Student: The target is a pyridoxal-phosphate dependent enzyme from Actinomycetes: MGLELAGATTHFDAALIALGGGALATGVGHVMKSIRPEVDVICIQPHGAPAMTYSWHERRVITTDSTNTIADGVAGRHPIPAVLDDLLVVADDAILVHETSIIAGMKMLHDHAGLIVEPSAALGIAAIIEDPYRFAGRHVVTIVCGSNVDLDTYHRWIDGAPTVPK

The starting nanobody, numbered sequentially, is: QVQLVESGGGLVQAGGSLRLSCAASGSFFGISNMGWYRQAPGKQREVVATSSASNRAFYADSVKGRFTISRDNDKNTVDLQMNNLKPEDTADYYCRAYVSRYRGPSSEYWGQGTQVTVSS

Predicted starting complex, target first:
Amino acid sequence: MGLELAGATTHFDAALIALGGGALATGVGHVMKSIRPEVDVICIQPHGAPAMTYSWHERRVITTDSTNTIADGVAGRHPIPAVLDDLLVVADDAILVHETSIIAGMKMLHDHAGLIVEPSAALGIAAIIEDPYRFAGRHVVTIVCGSNVDLDTYHRWIDGAPTVPK
Amino acid sequence: QVQLVESGGGLVQAGGSLRLSCAASGSFFGISNMGWYRQAPGKQREVVATSSASNRAFYADSVKGRFTISRDNDKNTVDLQMNNLKPEDTADYYCRAYVSRYRGPSSEYWGQGTQVTVSS
């Protein structure tokens, strides 16, 4: 994943990466810092699963008692210390997004790109929706990976039904 | 509650320099992005410069080489050193921070703005 982004010929200013246990974010982050060190690496969690984002800002491991998000692919409570240490080196920022923005991001991926994705794949789009002033005038990339989603659950999210992660 | 307070605006002759400062205070977990935006009369608000939590800077093309952003994470401040000012830099300058709060998603906060006027 990170080598594919680093090998792209298109200029971009920032990469928006889903942050769960940290494997994707640290992998992409290390490649970016090595090959495209000018790219801002921004990690995104749902506010219902904030442990790594809290830990990153506090520069120490912070655990949480529970998670509450439709983005169950990133719903971690217990940051691994070695992963946090890596993330402190390679991430330039970490932010929390609303569940409603995740759903809006999933809709945008379907409506404009024809992709049915799981909620964690929409975290980058959710961040843009919530913070447009930060990204205005910039070339931004996000990783859209993961379509392991139950279609009935997907339609409930997209059609405005209350969220119930499976 | 988060508050951003700007200072350092004013009137300056073309070619001159100003330094803007912004301090964040209040109850928050951490600050993600901090930066400066500007709005001239009749125009849309635009980015000038931003700094990530890791002190990575971004600059609009119109200010590269003339402006320098610096961020102090211990004091929760972001400063904008503006050199070689031009009349087209005249605008209201706004500090913006994207803040991680206790119990909730990250959120944007804006200062009240500080006026910069560059006379020819």

Tutor: Every structure and binding outcome here is computed, with no experiment behind it.

Student: What affinity change is expected from the binder substitutions Phe29 to Ile, Ser52 to Phe and Arg56 to Leu?

Tutor: A predicted decrease, with no reliable pose. In the baseline, CDR1's Phe29 rests on target Tyr54 and His57. In CDR2, Ser52 hydrogen-bonds to the backbone of target Asp92, and Arg56 forms a salt bridge with its side chain. Greasy replacements may suit that acidic patch poorly.

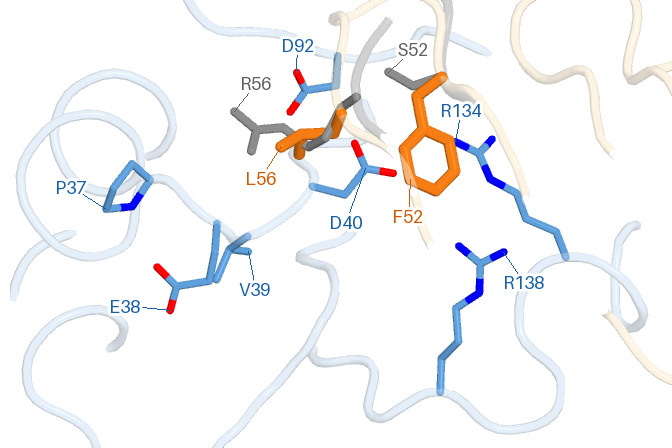
Arg56 to Leu and Ser52 to Phe, overlaid on the earlier pose near target Asp40 and Asp92, with old side chains gray, new ones orange and target residues blue. Each close-up shows one of several predicted models, with close polar atoms joined by dashes; some don't hold up in repeat predictions, and the text doesn't count them.

Student: Is Ser32 to Gly with Arg56 to Gly better, worse or the same?

Tutor: Worse in the prediction, again without a trustworthy pose. Glycine can supply neither the hydrogen bond from CDR1's Ser32 to target Asp93 nor Arg56's salt bridge. Either loss could matter.

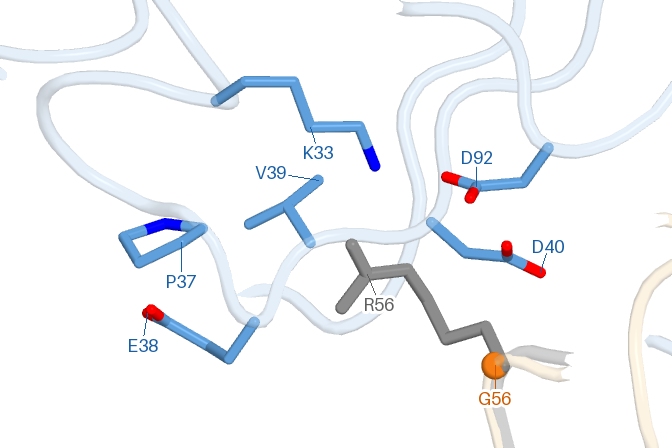
Arg56 to Gly, overlaid on the earlier pose near target Glu38, Asp40 and Asp92.

Student: Does Gly30 to Ile with Ser54 to Asp compromise recognition?

Tutor: Yes, it is predicted to, and the pose is uncertain. In the baseline, Gly30 only grazes target His57, while CDR2's Ser54 hydrogen-bonds to target Asp92. An aspartate there might repel that acid.

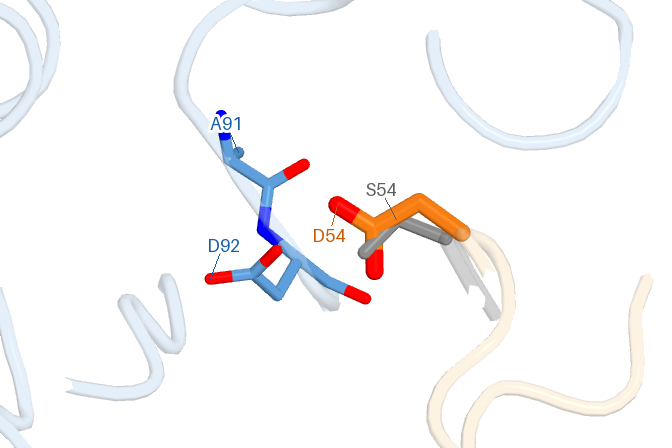
Ser54 to Asp, overlaid on the earlier pose beside target Ala91 and Asp92.

Student: How would binding shift with Phe29 to Leu and Gly30 to Phe?

Tutor: It is predicted to strengthen, making this the baseline. Leu29 keeps target Tyr54 but gives up His57, while Phe30 spreads across target Thr53, Tyr54, His57 and Leu96. The ring plausibly covers a partly hydrophobic surface that glycine leaves bare.

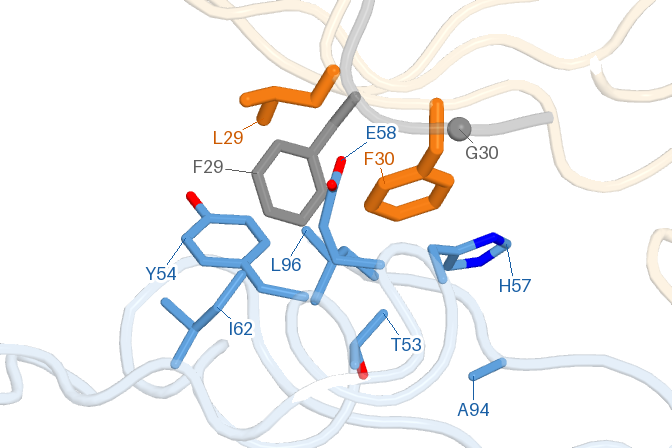
Phe29 to Leu and Gly30 to Phe, with target Thr53, Tyr54, His57 and Leu96.

Student: Does Tyr98 to Ser with Ser107 to Glu, in CDR3, enhance affinity?

Tutor: Yes, the predicted gain is large, and both carry forward. Tyr98 lies against target Glu130 and Asp131, bonding to the former; Ser98 hydrogen-bonds to Asp131 instead. Position 107 has no lasting contact either way. Binder Ser52 also trades its backbone partner for target Asp40 and Arg134. Perhaps the smaller residue 98 lets the binder settle differently.

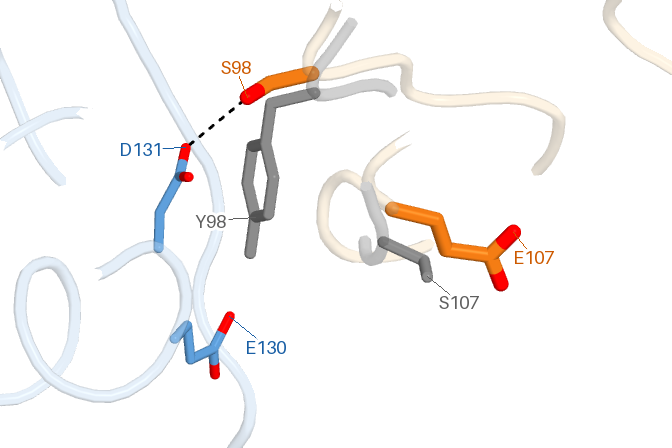
Tyr98 to Ser and Ser107 to Glu, with target Glu130 and Asp131.

Student: What change is expected from Arg56 to Met with Arg103 to Lys?

Tutor: A large predicted drop, so the baseline stays. Met56 lies against target Glu38, Asp40 and Asp92, but loses the salt bridge to Asp92 and the hydrogen bond to target Pro37's backbone. CDR3's residue 103 merely brushes target Tyr54 in both forms, so the missing charge at 56 is the likelier cause.

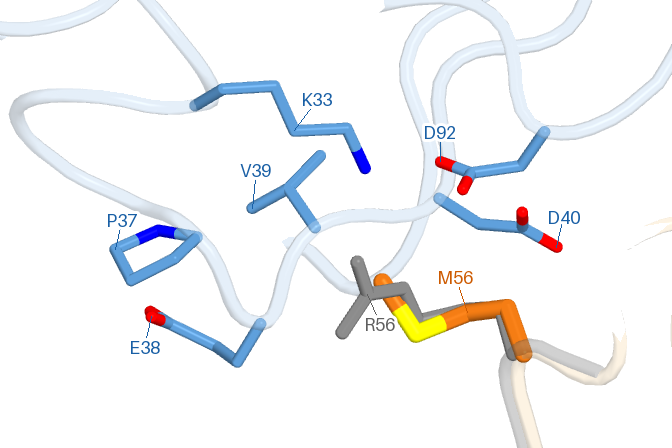
Arg56 to Met among target Pro37, Glu38, Asp40 and Asp92.

Student: How does a trial of Asn33 to Ser, Phe58 to Tyr and Pro105 to Arg compare?

Tutor: About the same by prediction, and none is kept. Ser33 still touches target Arg134, and Tyr58 adds a hydrogen bond to target Gly137's backbone. Arg105, however, largely gives up proline's packing on target His47, Leu96, Val97 and His98. Gains and losses may cancel.

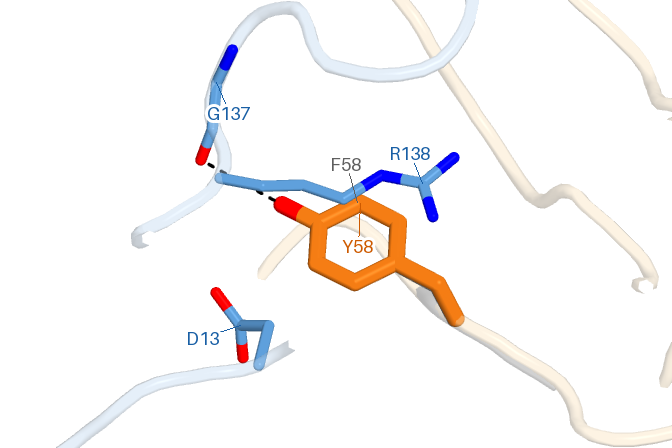
Phe58 to Tyr beside target Asp13, Gly137 and Arg138.

Student: Do Thr50 to Glu, Ser52 to Ala and Ser98 to Ile compromise recognition?

Tutor: Yes, modelled recognition suffers. Glu50 turns a hydrogen bond with target Arg138 into a salt bridge, but Ala52 loses the bonds to target Asp40 and Arg134, and Ile98 loses the one to target Asp131. Those small hydroxyl side chains seem to be worth more than the new charge pair.

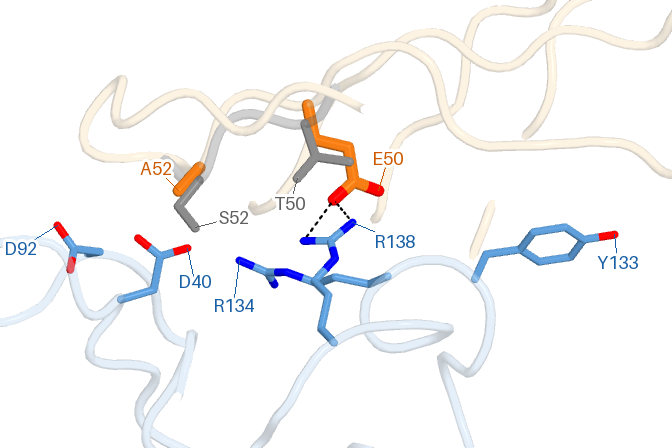
Ser52 to Ala and Thr50 to Glu, with target Asp40, Asp92, Arg134 and Arg138.

Student: How would binding shift with Ser32 to Glu and Asn33 to Asp?

Tutor: It is expected to weaken, so neither is kept. Glu32 goes beyond serine's light contacts, reaching target Ile95 and Leu96's backbone, and Asp33 adds a salt bridge to target Arg134. Yet binder Ser52 loses its bonds to target Asp40 and Arg134. Better local contacts may come at a neighboring loop's expense.

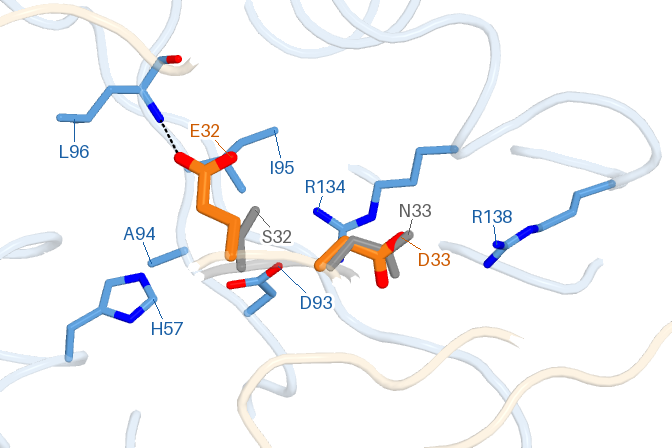
Ser32 to Glu and Asn33 to Asp, with target Ile95, Leu96 and Arg134.

Student: Do Asn33 to Asp, Ser54 to Gly and Ser106 to Thr enhance affinity?

Tutor: Yes, predicted affinity rises, and this becomes the baseline. Asp33 again pairs with target Arg134. Gly54 sheds serine's side-chain bond to target Asp92 but keeps the backbone one. In CDR3, Ser106 only skims target Leu96, whereas Thr106 hydrogen-bonds to target Glu130 and packs against Asp131. Asp33 appears in both a loss and a gain, so its own contribution is unsettled.

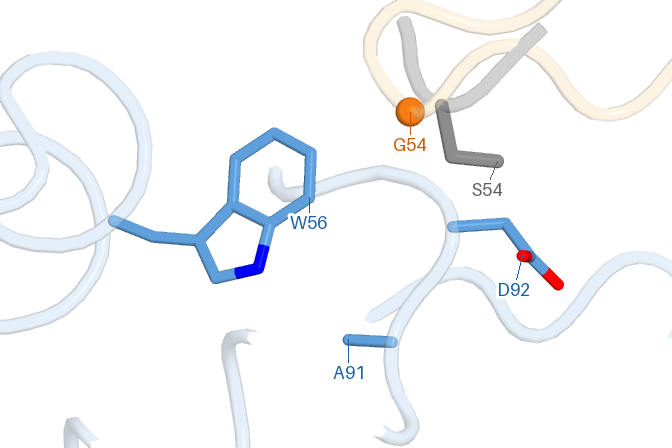
Ser54 to Gly near target Trp56, Ala91 and Asp92.

Student: What change is expected from Ser52 to Thr with Glu108 to Pro?

Tutor: None to speak of in the prediction, and the baseline stands. Threonine preserves serine's hydrogen bond to the backbone of target Asp92 and its packing on Asp92 and Asp93. CDR3's Glu108 hardly reaches target Tyr133, so proline has little contact to lose.

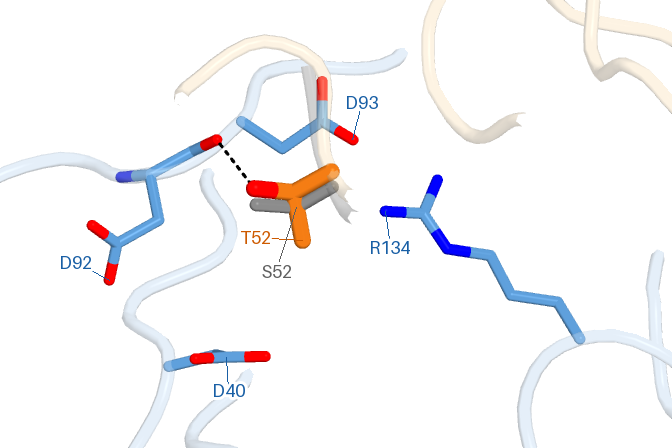
Ser52 to Thr beside target Asp92 and Asp93.

Student: Is a trial of Ser32 to Asn, Ser52 to Met and Ala53 to Gln better, worse or the same?

Tutor: Much worse, as modelled. Asn32 leans more on target Ile95, and Gln53 leaves alanine's spot on target Trp56 to bond with His57. Met52 reaches target Asp40 and Ile42 but forfeits the hydrogen bond to Asp92's backbone. This part of CDR2 may have little room for larger side chains.

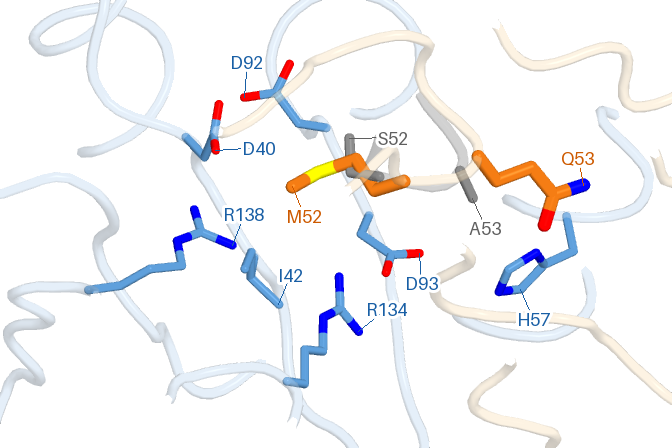
Ser52 to Met and Ala53 to Gln, with target Asp40, Ile42, His57 and Asp92.

Student: Do Ser52 to Thr, Arg56 to Lys and Phe58 to Asn compromise recognition?

Tutor: No, predicted recognition improves, and all are adopted. Thr52 keeps the backbone bond to target Asp92. Lys56 moves the salt bridge from Asp92 to target Asp40, bonds to Glu38's backbone, and no longer sits close to the like charge of target Lys33. Asn58 exchanges packing on target Asp13 and Arg138 for a hydrogen bond to Asp40. This polar network around Asp40 may explain the gain.

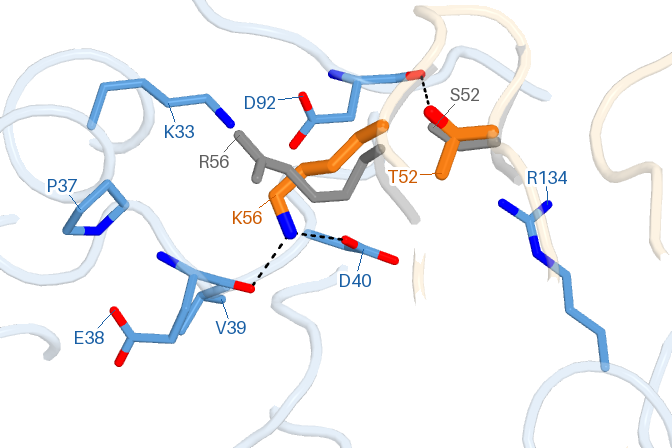
Arg56 to Lys and Ser52 to Thr, with target Lys33, Glu38, Asp40 and Asp92.

Student: How would binding shift with Phe30 to Leu and Ile31 to Gln?

Tutor: It is predicted to weaken sharply. Phe30 covers target Thr53, His57, Ile95 and Leu96, while Leu30 scarcely meets His57. Residue 31 is marginal in both forms, which suggests that position 30 needs the ring's breadth as well as its hydrophobicity.

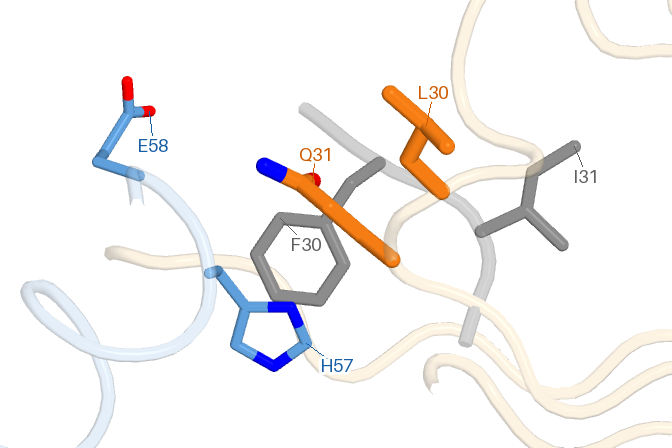
Phe30 to Leu and Ile31 to Gln near target His57 and Glu58, with the old binder overlaid on the new pose.

Student: Do Leu29 to Val, Phe30 to Ala and Gly104 to Val enhance affinity?

Tutor: No, predicted affinity is greatly diminished. Val29 loses target Tyr54, Ala30 retains only His57, and Val104 lacks glycine's backbone bond to target His47. Neighboring CDR3 contacts with target His98 and Glu130 also go, so both loops may contribute.

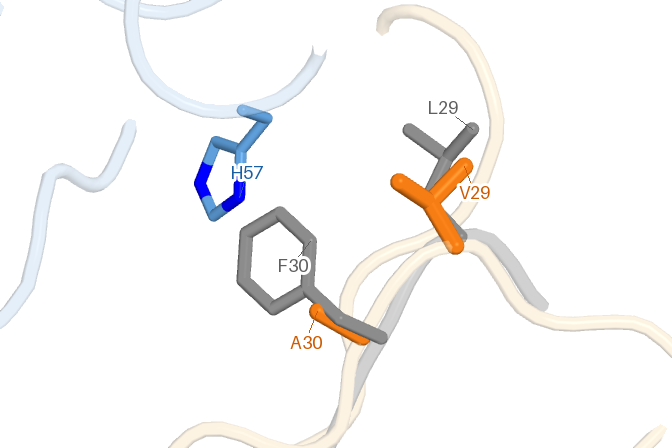
Phe30 to Ala and Leu29 to Val near target His57, with the old binder overlaid on the new pose.

Student: Which design comes out best overall?

Tutor: The baseline that gains Thr52, Lys56 and Asn58, with a confident modelled interface and predicted binding far better than the start: QVQLVESGGGLVQAGGSLRLSCAASGSFLFISDMGWYRQAPGKQREVVATSTAGNKANYADSVKGRFTISRDNDKNTVDLQMNNLKPEDTADYYCRASVSRYRGPTEEYWGQGTQVTVSS

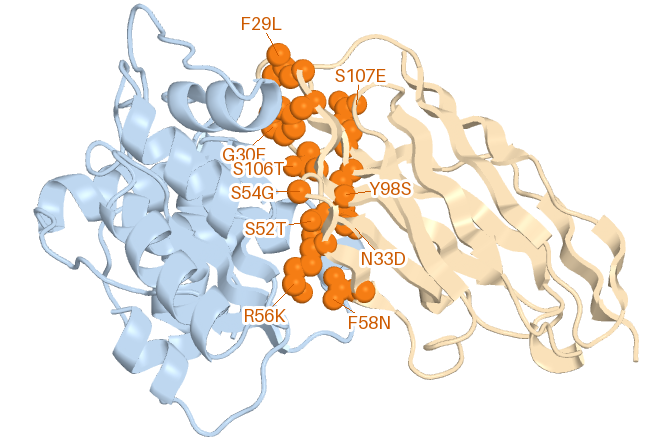
The final complex, with the target pale blue, the binder pale orange and side chains that differ from the start as orange spheres.

Student: What does this target want from a binder?

Tutor: In CDR1, the predictions favor a broad aromatic at 30 against target Thr53, His57, Ile95 and Leu96, with Leu29 on Tyr54 and possibly an acid at 33 facing Arg134. In CDR2, they favor a small hydroxyl at 52, small residues at 53 and 54, a positive charge at 56 and a polar partner at 58, mostly serving target Asp40 and Asp92.

In CDR3, Ser98 and Thr106 suit target Asp131 and Glu130, while Gly104 bonds to His47. Binder Arg96 pairs with target Asp131 and joins framework Tyr37 and Trp110 against target Tyr133.

Because the substitutions come in groups, individual credit remains an inference. Still, the predictions argue against shrinking residue 30, removing the charge at 56, putting an acid at 54, or replacing the hydroxyls at 52 and 98 with hydrophobic side chains.